The target is the Peptidase M15A C-terminal domain-containing protein.

Target sequence: MIKTKNFNPETDIKLCCTCGETGCDKRSVKQMALNMLQRVRDEYGLPMTVTSGGRCPLHKSEKHRSVPADHQKCLGVDIRITGIAMGTKLAAIAGKCGFNAIAINLELGFIHLGYRPEVNKIVTWQY

Starting minibinder: NNVTFAFVLKNLPKPIAIILGRLDDKKKASYFAEIFIEGEKIANLKFDEKGFTFEFEIDGYTVKITITPSIEDGKLIFEVNPKLEKN

This is the structural model for those sequences.
Amino acid sequence: MIKTKNFNPETDIKLCCTCGETGCDKRSVKQMALNMLQRVRDEYGLPMTVTSGGRCPLHKSEKHRSVPADHQKCLGVDIRITGIAMGTKLAAIAGKCGFNAIAINLELGFIHLGYRPEVNKIVTWQY
Amino acid sequence: NNVTFAFVLKNLPKPIAIILGRLDDKKKASYFAEIFIEGEKIANLKFDEKGFTFEFEIDGYTVKITITPSIEDGKLIFEVNPKLEKN
Repeated sequence: MIKTKNFNPETDIKLCCTCGETGCDKRSVKQMALNMLQRVRDEYGLPMTVTSGGRCPLHKSEKHRSVPADHQKCLGVDIRITGIAMGTKLAAIAGKCGFNAIAINLELGFIHLGYRPEVNKIVTWQY
Repeated sequence: NNVTFAFVLKNLPKPIAIILGRLDDKKKASYFAEIFIEGEKIANLKFDEKGFTFEFEIDGYTVKITITPSIEDGKLIFEVNPKLEKN
């Protein structure tokens, strides 16, 4: 059963692909990443709004990729942030909880939390 | 306002956050790092394409963080390599 105390793909549709393309499989964040996200929520102590989760290969942000990235692997989730203070706090907690691909988009107001089990390093990028 | 964010250490009791980004110097690649412990900024650094290593002590450990910039598919990427040694 894929859900946690505060995150349920059946009721929070943003945990699934919402691209609307014909052939979209509506893939959702995997249980492992959702459990990590729940640990972040528990430590953060305040509501966290998911803005994106799983993404099918037809998603406009994914179709140019020759290799699936975090969202397509269902190991990535974007969380709404109100500014850099919230982003820095969430990033610190997320890293402690196991996310290792973390990047902030201040212009669009979200933080990307990704999990790459094969990588021993932390990866971040500019949007 | 293109700010990149990195996160470094799972095994410390205190959260550490790093803000990384590129400066607006078009003649030479130039980057910045801001390092936070428990939400408080403890460092503000500039570095170039060679990267940098930053060292500090916390809770009986020496923390050494190496950050290396790169460009991948036209996108700025930072690799963050933390090393933790008990004092």

All structures and outcomes here are computed rather than measured, so treat them as plausible but untested predictions.

The Val80→Ile/Asn81→Asp form of the binder is predicted to grip the target far more tightly than the starting design. Both positions lie in binder strand 7. Asn81 has no steady contact, whereas Asp81 rests against the target's Lys121, where a negative charge plausibly helps. Ile80 keeps the backbone hydrogen bond to target Ile122 but gives up valine's packing against it. The whole pose also shifts, taking Thr4 in binder strand 1 from the target's Thr124, Trp125 and Gln126 over to its Ile84. Neither substitution can be credited alone, and the double mutant becomes the parent.

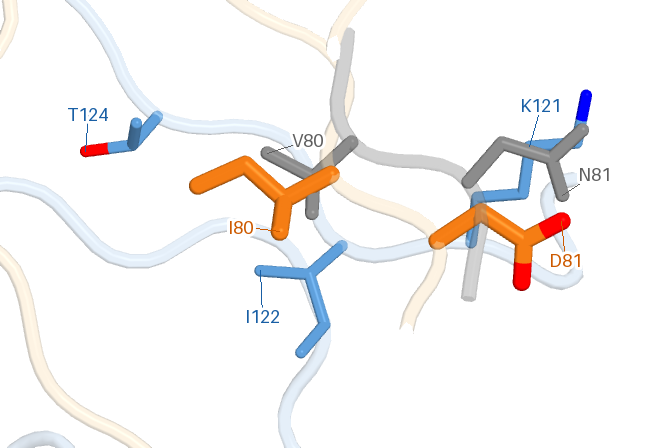
Val80→Ile/Asn81→Asp beside target Lys121, Ile122 and Thr124, with old side chains in gray, new ones in orange and target residues in blue. In every panel, a dashed line is a polar contact in that particular model; the description keeps to bonds found in a majority of the models.

As a variant of this parent, Thr4→Ile is a stronger predicted binder. Both side chains lie against the target's Ile84, so the difference is probably chemical: isoleucine offers that hydrophobic neighbor more nonpolar surface and has no hydroxyl to pull out of water. The substitution is carried forward.

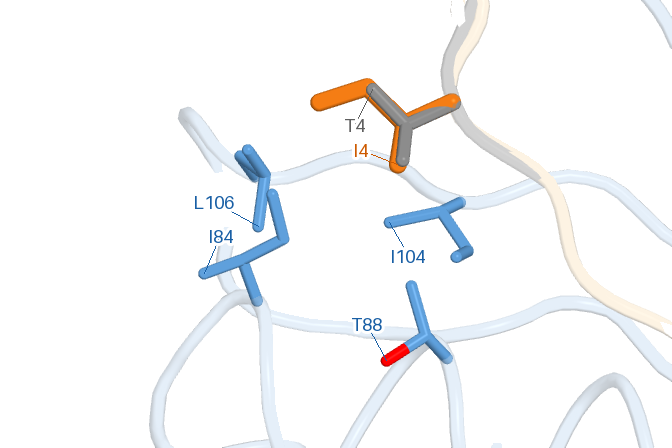
Thr4→Ile with target Ile84, Thr88, Ile104 and Leu106.

As a result of Val3→Ser, much of the predicted affinity is lost. Valine in strand 1 nestles against target Thr124, Trp125 and Gln126, while serine instead hydrogen-bonds to the backbone of the latter two. Binder Glu72 gains a salt bridge to target Arg116, but the binder's Phe5 and Leu76 let go of the target's Ala91 and Gln126, respectively. The new polar contacts apparently cannot replace the packing, so Val3 stays.

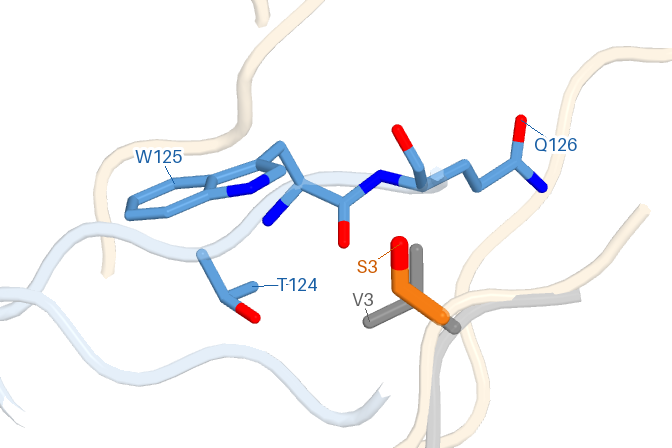
Val3→Ser with target Thr124, Trp125 and Gln126.

Carrying Asn1→Ile/Phe78→Tyr, the binder is expected to bind worse than the parent. Asn1, at the binder's N-terminus, makes a backbone hydrogen bond to target Gln126, which Ile1 only grazes. Binder Leu76 also stops packing against that glutamine. Tyr78 preserves strand 7's backbone bond to target Thr124. The visible losses center on the glutamine, but the added hydroxyl may cost something too, and neither change is kept.

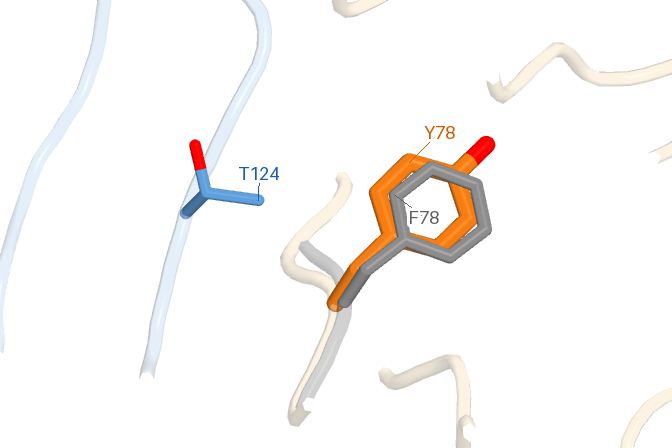
Phe78→Tyr with target Thr124.

Following Phe5→Lys/Ala6→Leu, the modelled complex shows severely impaired binding. In the parent, Phe5 sits among the target's Ala91, Ile102 and Ile122, while Ala6 touches target Thr88 and shares a backbone hydrogen bond with target Ala92. The mutant cannot be placed reliably, so there are no new contacts to read. A charge in a hydrophobic patch and extra bulk against a helix are both reasonable suspects.

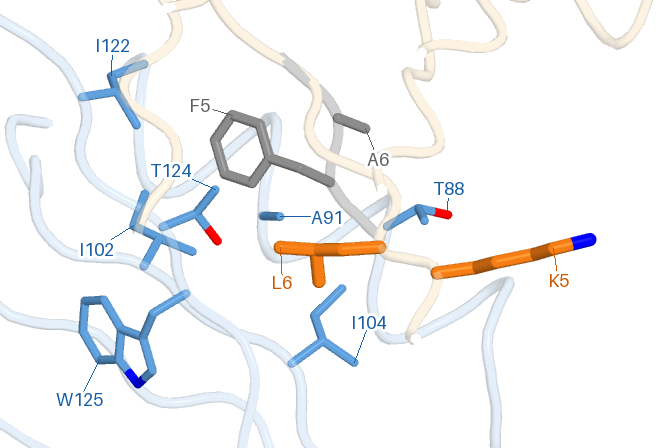
Phe5→Lys/Ala6→Leu laid onto the parent's pose, with target residues including Thr88, Ala91, Ile102 and Ile122.

The Val3→Phe/Lys14→Tyr mutant is predicted to hold the target far less tightly. Phe3 meets the same target residues as valine, and binder loop position 14 has no steady contact either way. Binder Ile4, Phe5 and Phe7 pick up target Thr88, Thr124 and Ile122, respectively, while binder Leu76 loses its packing against target Gln126. The ring may be nudging strand 1 into a poorer fit, though an effect of Tyr14 cannot be excluded.

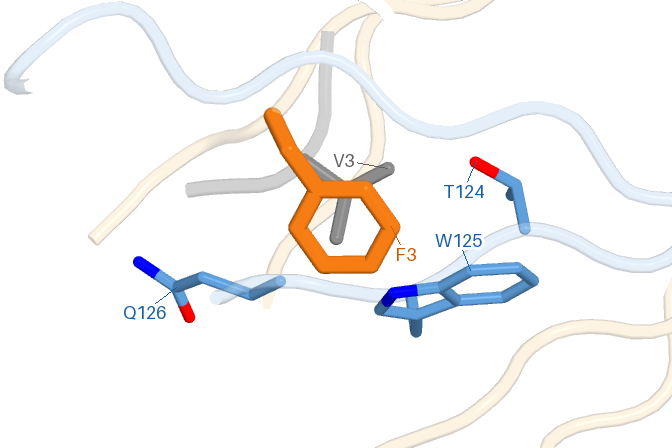
Val3→Phe with target Thr124, Trp125 and Gln126.

Compared with the parent, Ile77→Met is computed to be about equally effective as a binder. Isoleucine in strand 7 only brushes target Val123, Thr124 and Trp125, whereas the longer, more flexible methionine settles against the tryptophan. That contact seems to bring little net benefit, and the parent keeps Ile77.

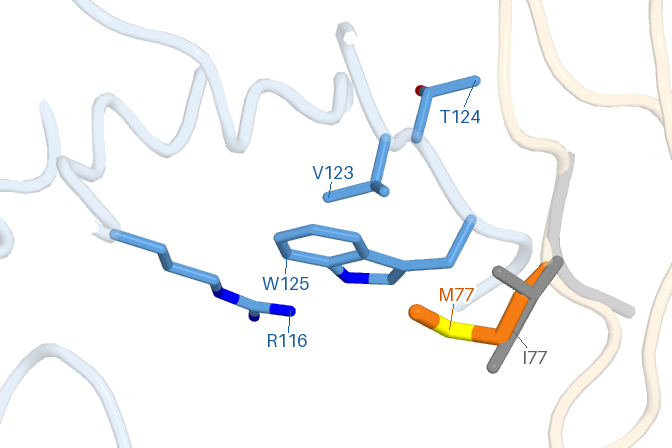
Ile77→Met with target Arg116, Val123, Thr124 and Trp125.

With Ile4→Ser/Val8→Ile, predicted affinity drops sharply. Ser4 loses the contact with target Ile84 and finds no steady replacement. In the loop after strand 1, Val8 lies against target Lys96, which Ile8 hardly reaches. Either change could contribute, but the earlier gain from Thr4→Ile suggests that a small polar residue at position 4 is part of the problem.

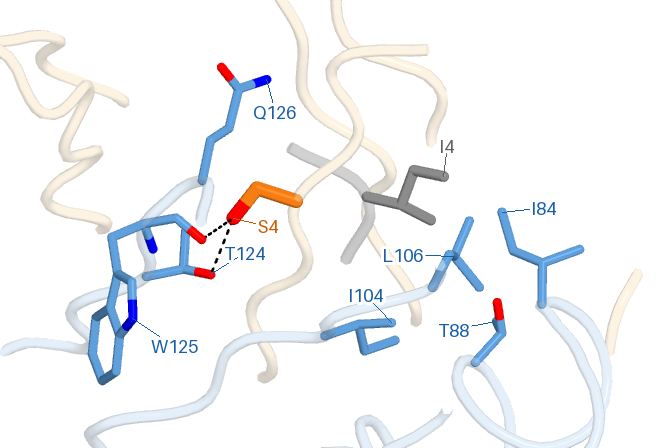
Ile4→Ser with target residues including Ile84, Thr88, Ile104 and Leu106.

A binder carrying Leu76→Gln/Asp81→Tyr is expected to bind far worse than the parent. Gln76 keeps both the backbone bond and the packing with target Gln126. Tyr81 still touches target Lys121, and binder Glu79 now packs there too, so the contacts alone don't explain the drop. It may come from removing a negative charge beside the lysine, from making position 76 polar, or from both.

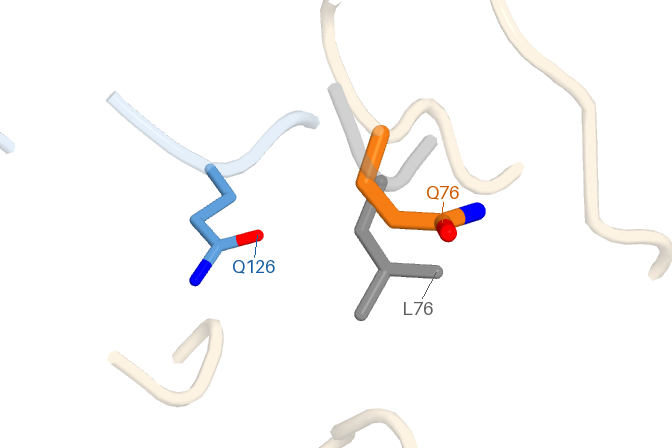
Leu76→Gln with target Gln126.

After Phe5→Val/Leu76→Phe, the complex shows weaker predicted binding. Val5 leaves the target's Ala91, Ile102 and Ile122 and touches only its Thr124, while Phe76 retains leucine's contacts. Binder Ala6, Phe7 and Phe78 gain packing against target Ala92, Ile122 and Thr124, respectively, without rescuing the mutant. Valine is probably too short for the hydrophobic patch, although Phe76 may share the blame.

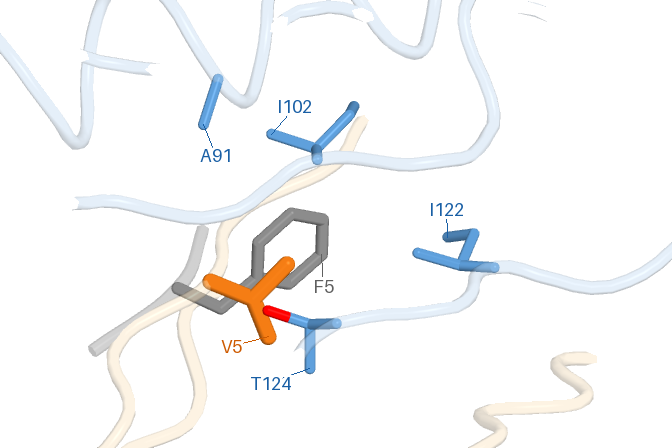
Phe5→Val with target Ala91, Ile102, Ile122 and Thr124.

The Leu76→Thr/Ile80→Asp form has a much looser predicted grip on the target. In the parent, these strand 7 residues pair with the backbone of target Gln126 and Ile122, but the mutant has no dependable bound arrangement. Even backbone pairing relies on side chains to hold the strand in shape. Aspartate is charged and a poor strand former, and replacing two large hydrophobic residues may unsettle this edge of the binder.

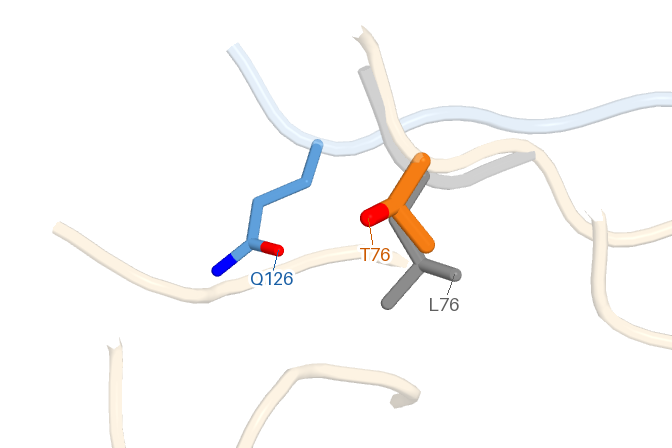
Leu76→Thr with target Gln126.

As a variant of the parent, Val3→Pro/Leu76→Met is modelled as a weaker binder. Pro3 still meets target Trp125 and Gln126 but no longer the target's Thr124. Met76 keeps leucine's contacts and adds a backbone hydrogen bond to target Gln126, while binder Asn1 loses its own. Proline restricts the backbone and lacks an amide hydrogen, so it may distort the start of strand 1, though its effect is not isolated here.

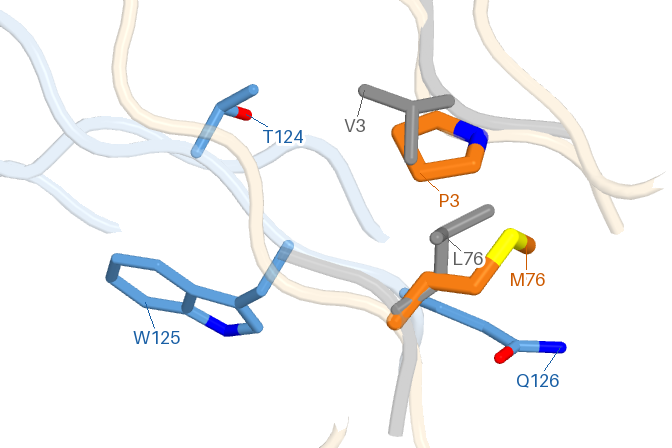
Val3→Pro/Leu76→Met with target Thr124, Trp125 and Gln126.

As a result of Phe5→Leu/Ile80→Val, predicted affinity is gained. Leu5 stays on the target's Ile102 and Ile122 and trades its Ala91 for its Thr124. Val80 restores the starting residue and keeps the backbone bond to target Ile122. Binder Ile4, Phe7 and Glu79 also gain packing against target Ile104, Ile122 and Lys121, respectively. Leucine may be long enough to reach the patch yet compact enough to let its neighbors settle in, but the credit belongs to the pair. This mutant becomes the parent.

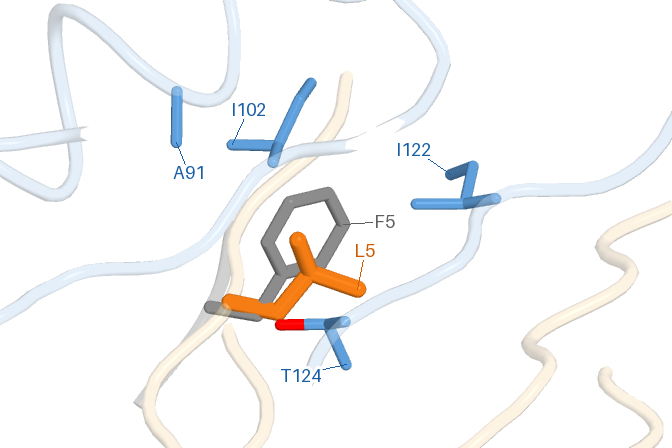
Phe5→Leu with target Ala91, Ile102, Ile122 and Thr124.

Carrying Phe78→His, the binder is predicted to bind far worse than the new parent. The backbone bond to target Thr124 survives, but binder Leu76 loses both its backbone bond and its packing with target Gln126. Binder Ile77 now leans on target Val123 and Trp125, and binder Glu72 forms a salt bridge with target Arg116. Phenylalanine probably helps position strand 7 in a way a more polar ring cannot, which would also fit the Tyr78 mutant.

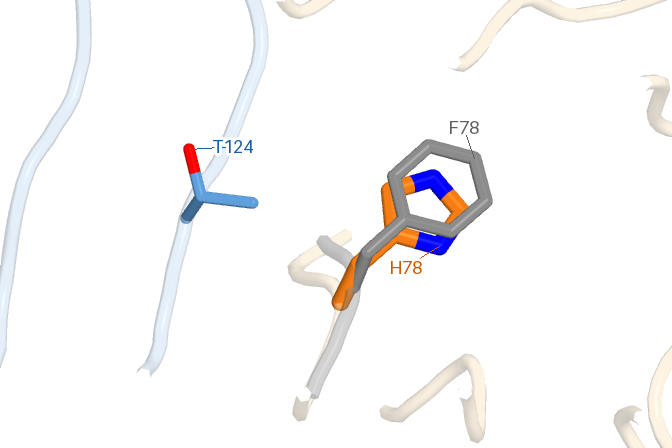
Phe78→His with target Thr124.

Following Glu79→His, computed binding is essentially unchanged. Glutamate packs against target Lys121 and forms a salt bridge with it, whereas histidine only skims target Lys121, Ile122 and Val123. The bridge appears dispensable, perhaps because binder Asp81 already offers a negative charge nearby. The parent retains Glu79.

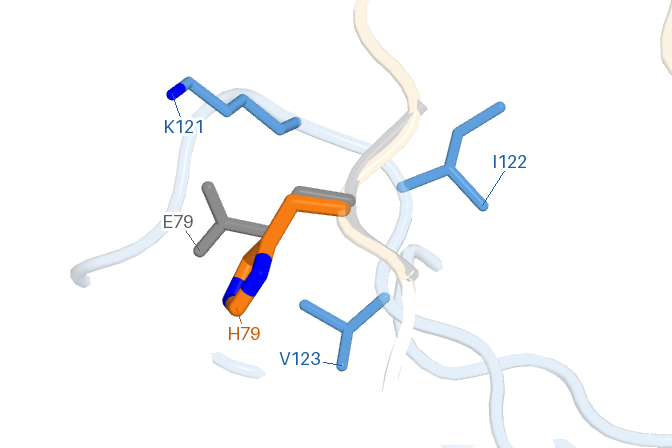
Glu79→His with target Lys121, Ile122 and Val123.

The Ala6→Ile form is expected to grip the target less tightly. Isoleucine touches both Thr88 and Ala92 on the target's helix, but alanine's backbone hydrogen bond to the latter is gone. Binder Ile4 and Leu5 also lose target Ile104 and Ile102, respectively. The larger side chain seems to act as a wedge, lifting strand 1 from the hydrophobic surface.

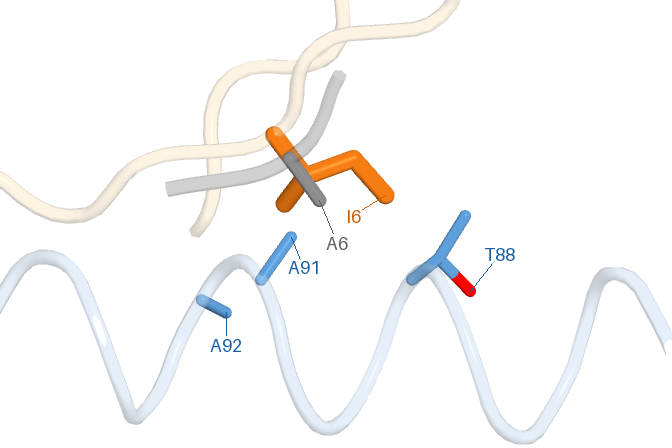
Ala6→Ile with target Thr88, Ala91 and Ala92.

Relative to the parent, Asn1→Leu/Val80→Leu is a weaker predicted binder. Both positions keep their backbone hydrogen bonds, to target Gln126 and Ile122, respectively. Farther off, binder Ile77 gains contact with target Trp125 while binder Ile4 loses target Ile104. That suggests a small change in seating, which cannot be assigned to either substitution, and neither is kept.

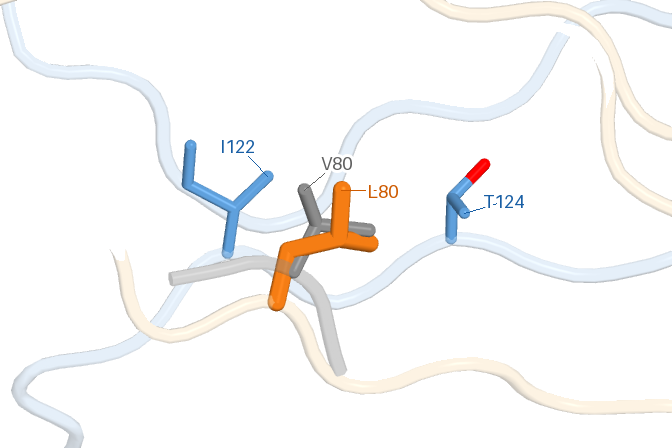
Val80→Leu with target Ile122 and Thr124.

With Ala6→Leu, a large amount of predicted affinity is lost. Leucine keeps the backbone bond to target Ala92 and packs against it as well as target Thr88. However, binder Ile4 loses target Ile104, and binder Leu5 loses target Ile102 and Thr124. Since Leu6 keeps the bond and still suffers more than Ile6, the likely common problem is bulk that displaces the neighbors.

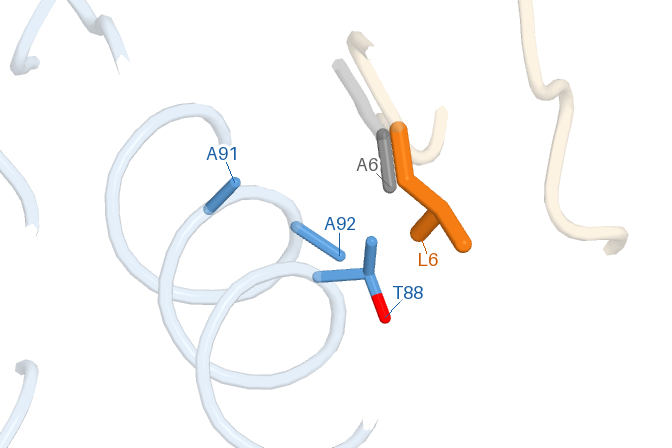
Ala6→Leu with target Thr88, Ala91 and Ala92.

The best design overall is the parent produced by Phe5→Leu/Ile80→Val, which differs from the start by Thr4→Ile/Phe5→Leu/Asn81→Asp. It is predicted to bind far better than the start, and its interface is modelled with confidence.

Best design: NNVILAFVLKNLPKPIAIILGRLDDKKKASYFAEIFIEGEKIANLKFDEKGFTFEFEIDGYTVKITITPSIEDGKLIFEVDPKLEKN

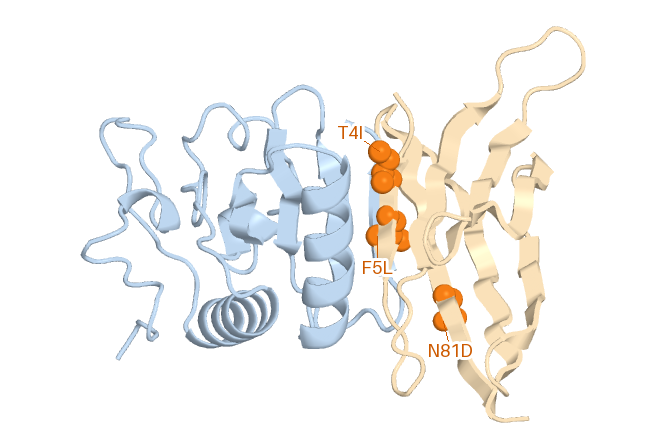
The whole final complex, with the target in pale blue, the binder in pale orange and the side chains that differ from the start as orange spheres.

Against this target, the predictions favor a binder in which two strands share the work. Strand 1 supplies hydrophobic side chains of well-matched size: Val3 against the target's Thr124 to Gln126, Ile4 against its Ile84, Ile104 and Leu106, and Leu5 against its Ile102, Ile122 and Thr124. Beside the target's helix, binder position 6 does best as a small alanine. Strand 7 supplies backbone pairing, with Leu76, Phe78 and Val80 bonded to target Gln126, Thr124 and Ile122, and hydrophobic side chains are favored at all three. Binder Asp81 beside target Lys121 is present in every improved design, while binder positions 77 and 79 tolerate the changes tried.

The predictions argue most directly against serine at binder position 3, bulk at 6 and histidine at 78. Less certainly, since the evidence comes from double mutants, they disfavor phenylalanine or proline at 3, serine at 4, a short or charged residue at 5, and polar residues at 76 or 80. An added contact is a poor guide by itself, so check whether strand 1 stays packed and strand 7 stays paired.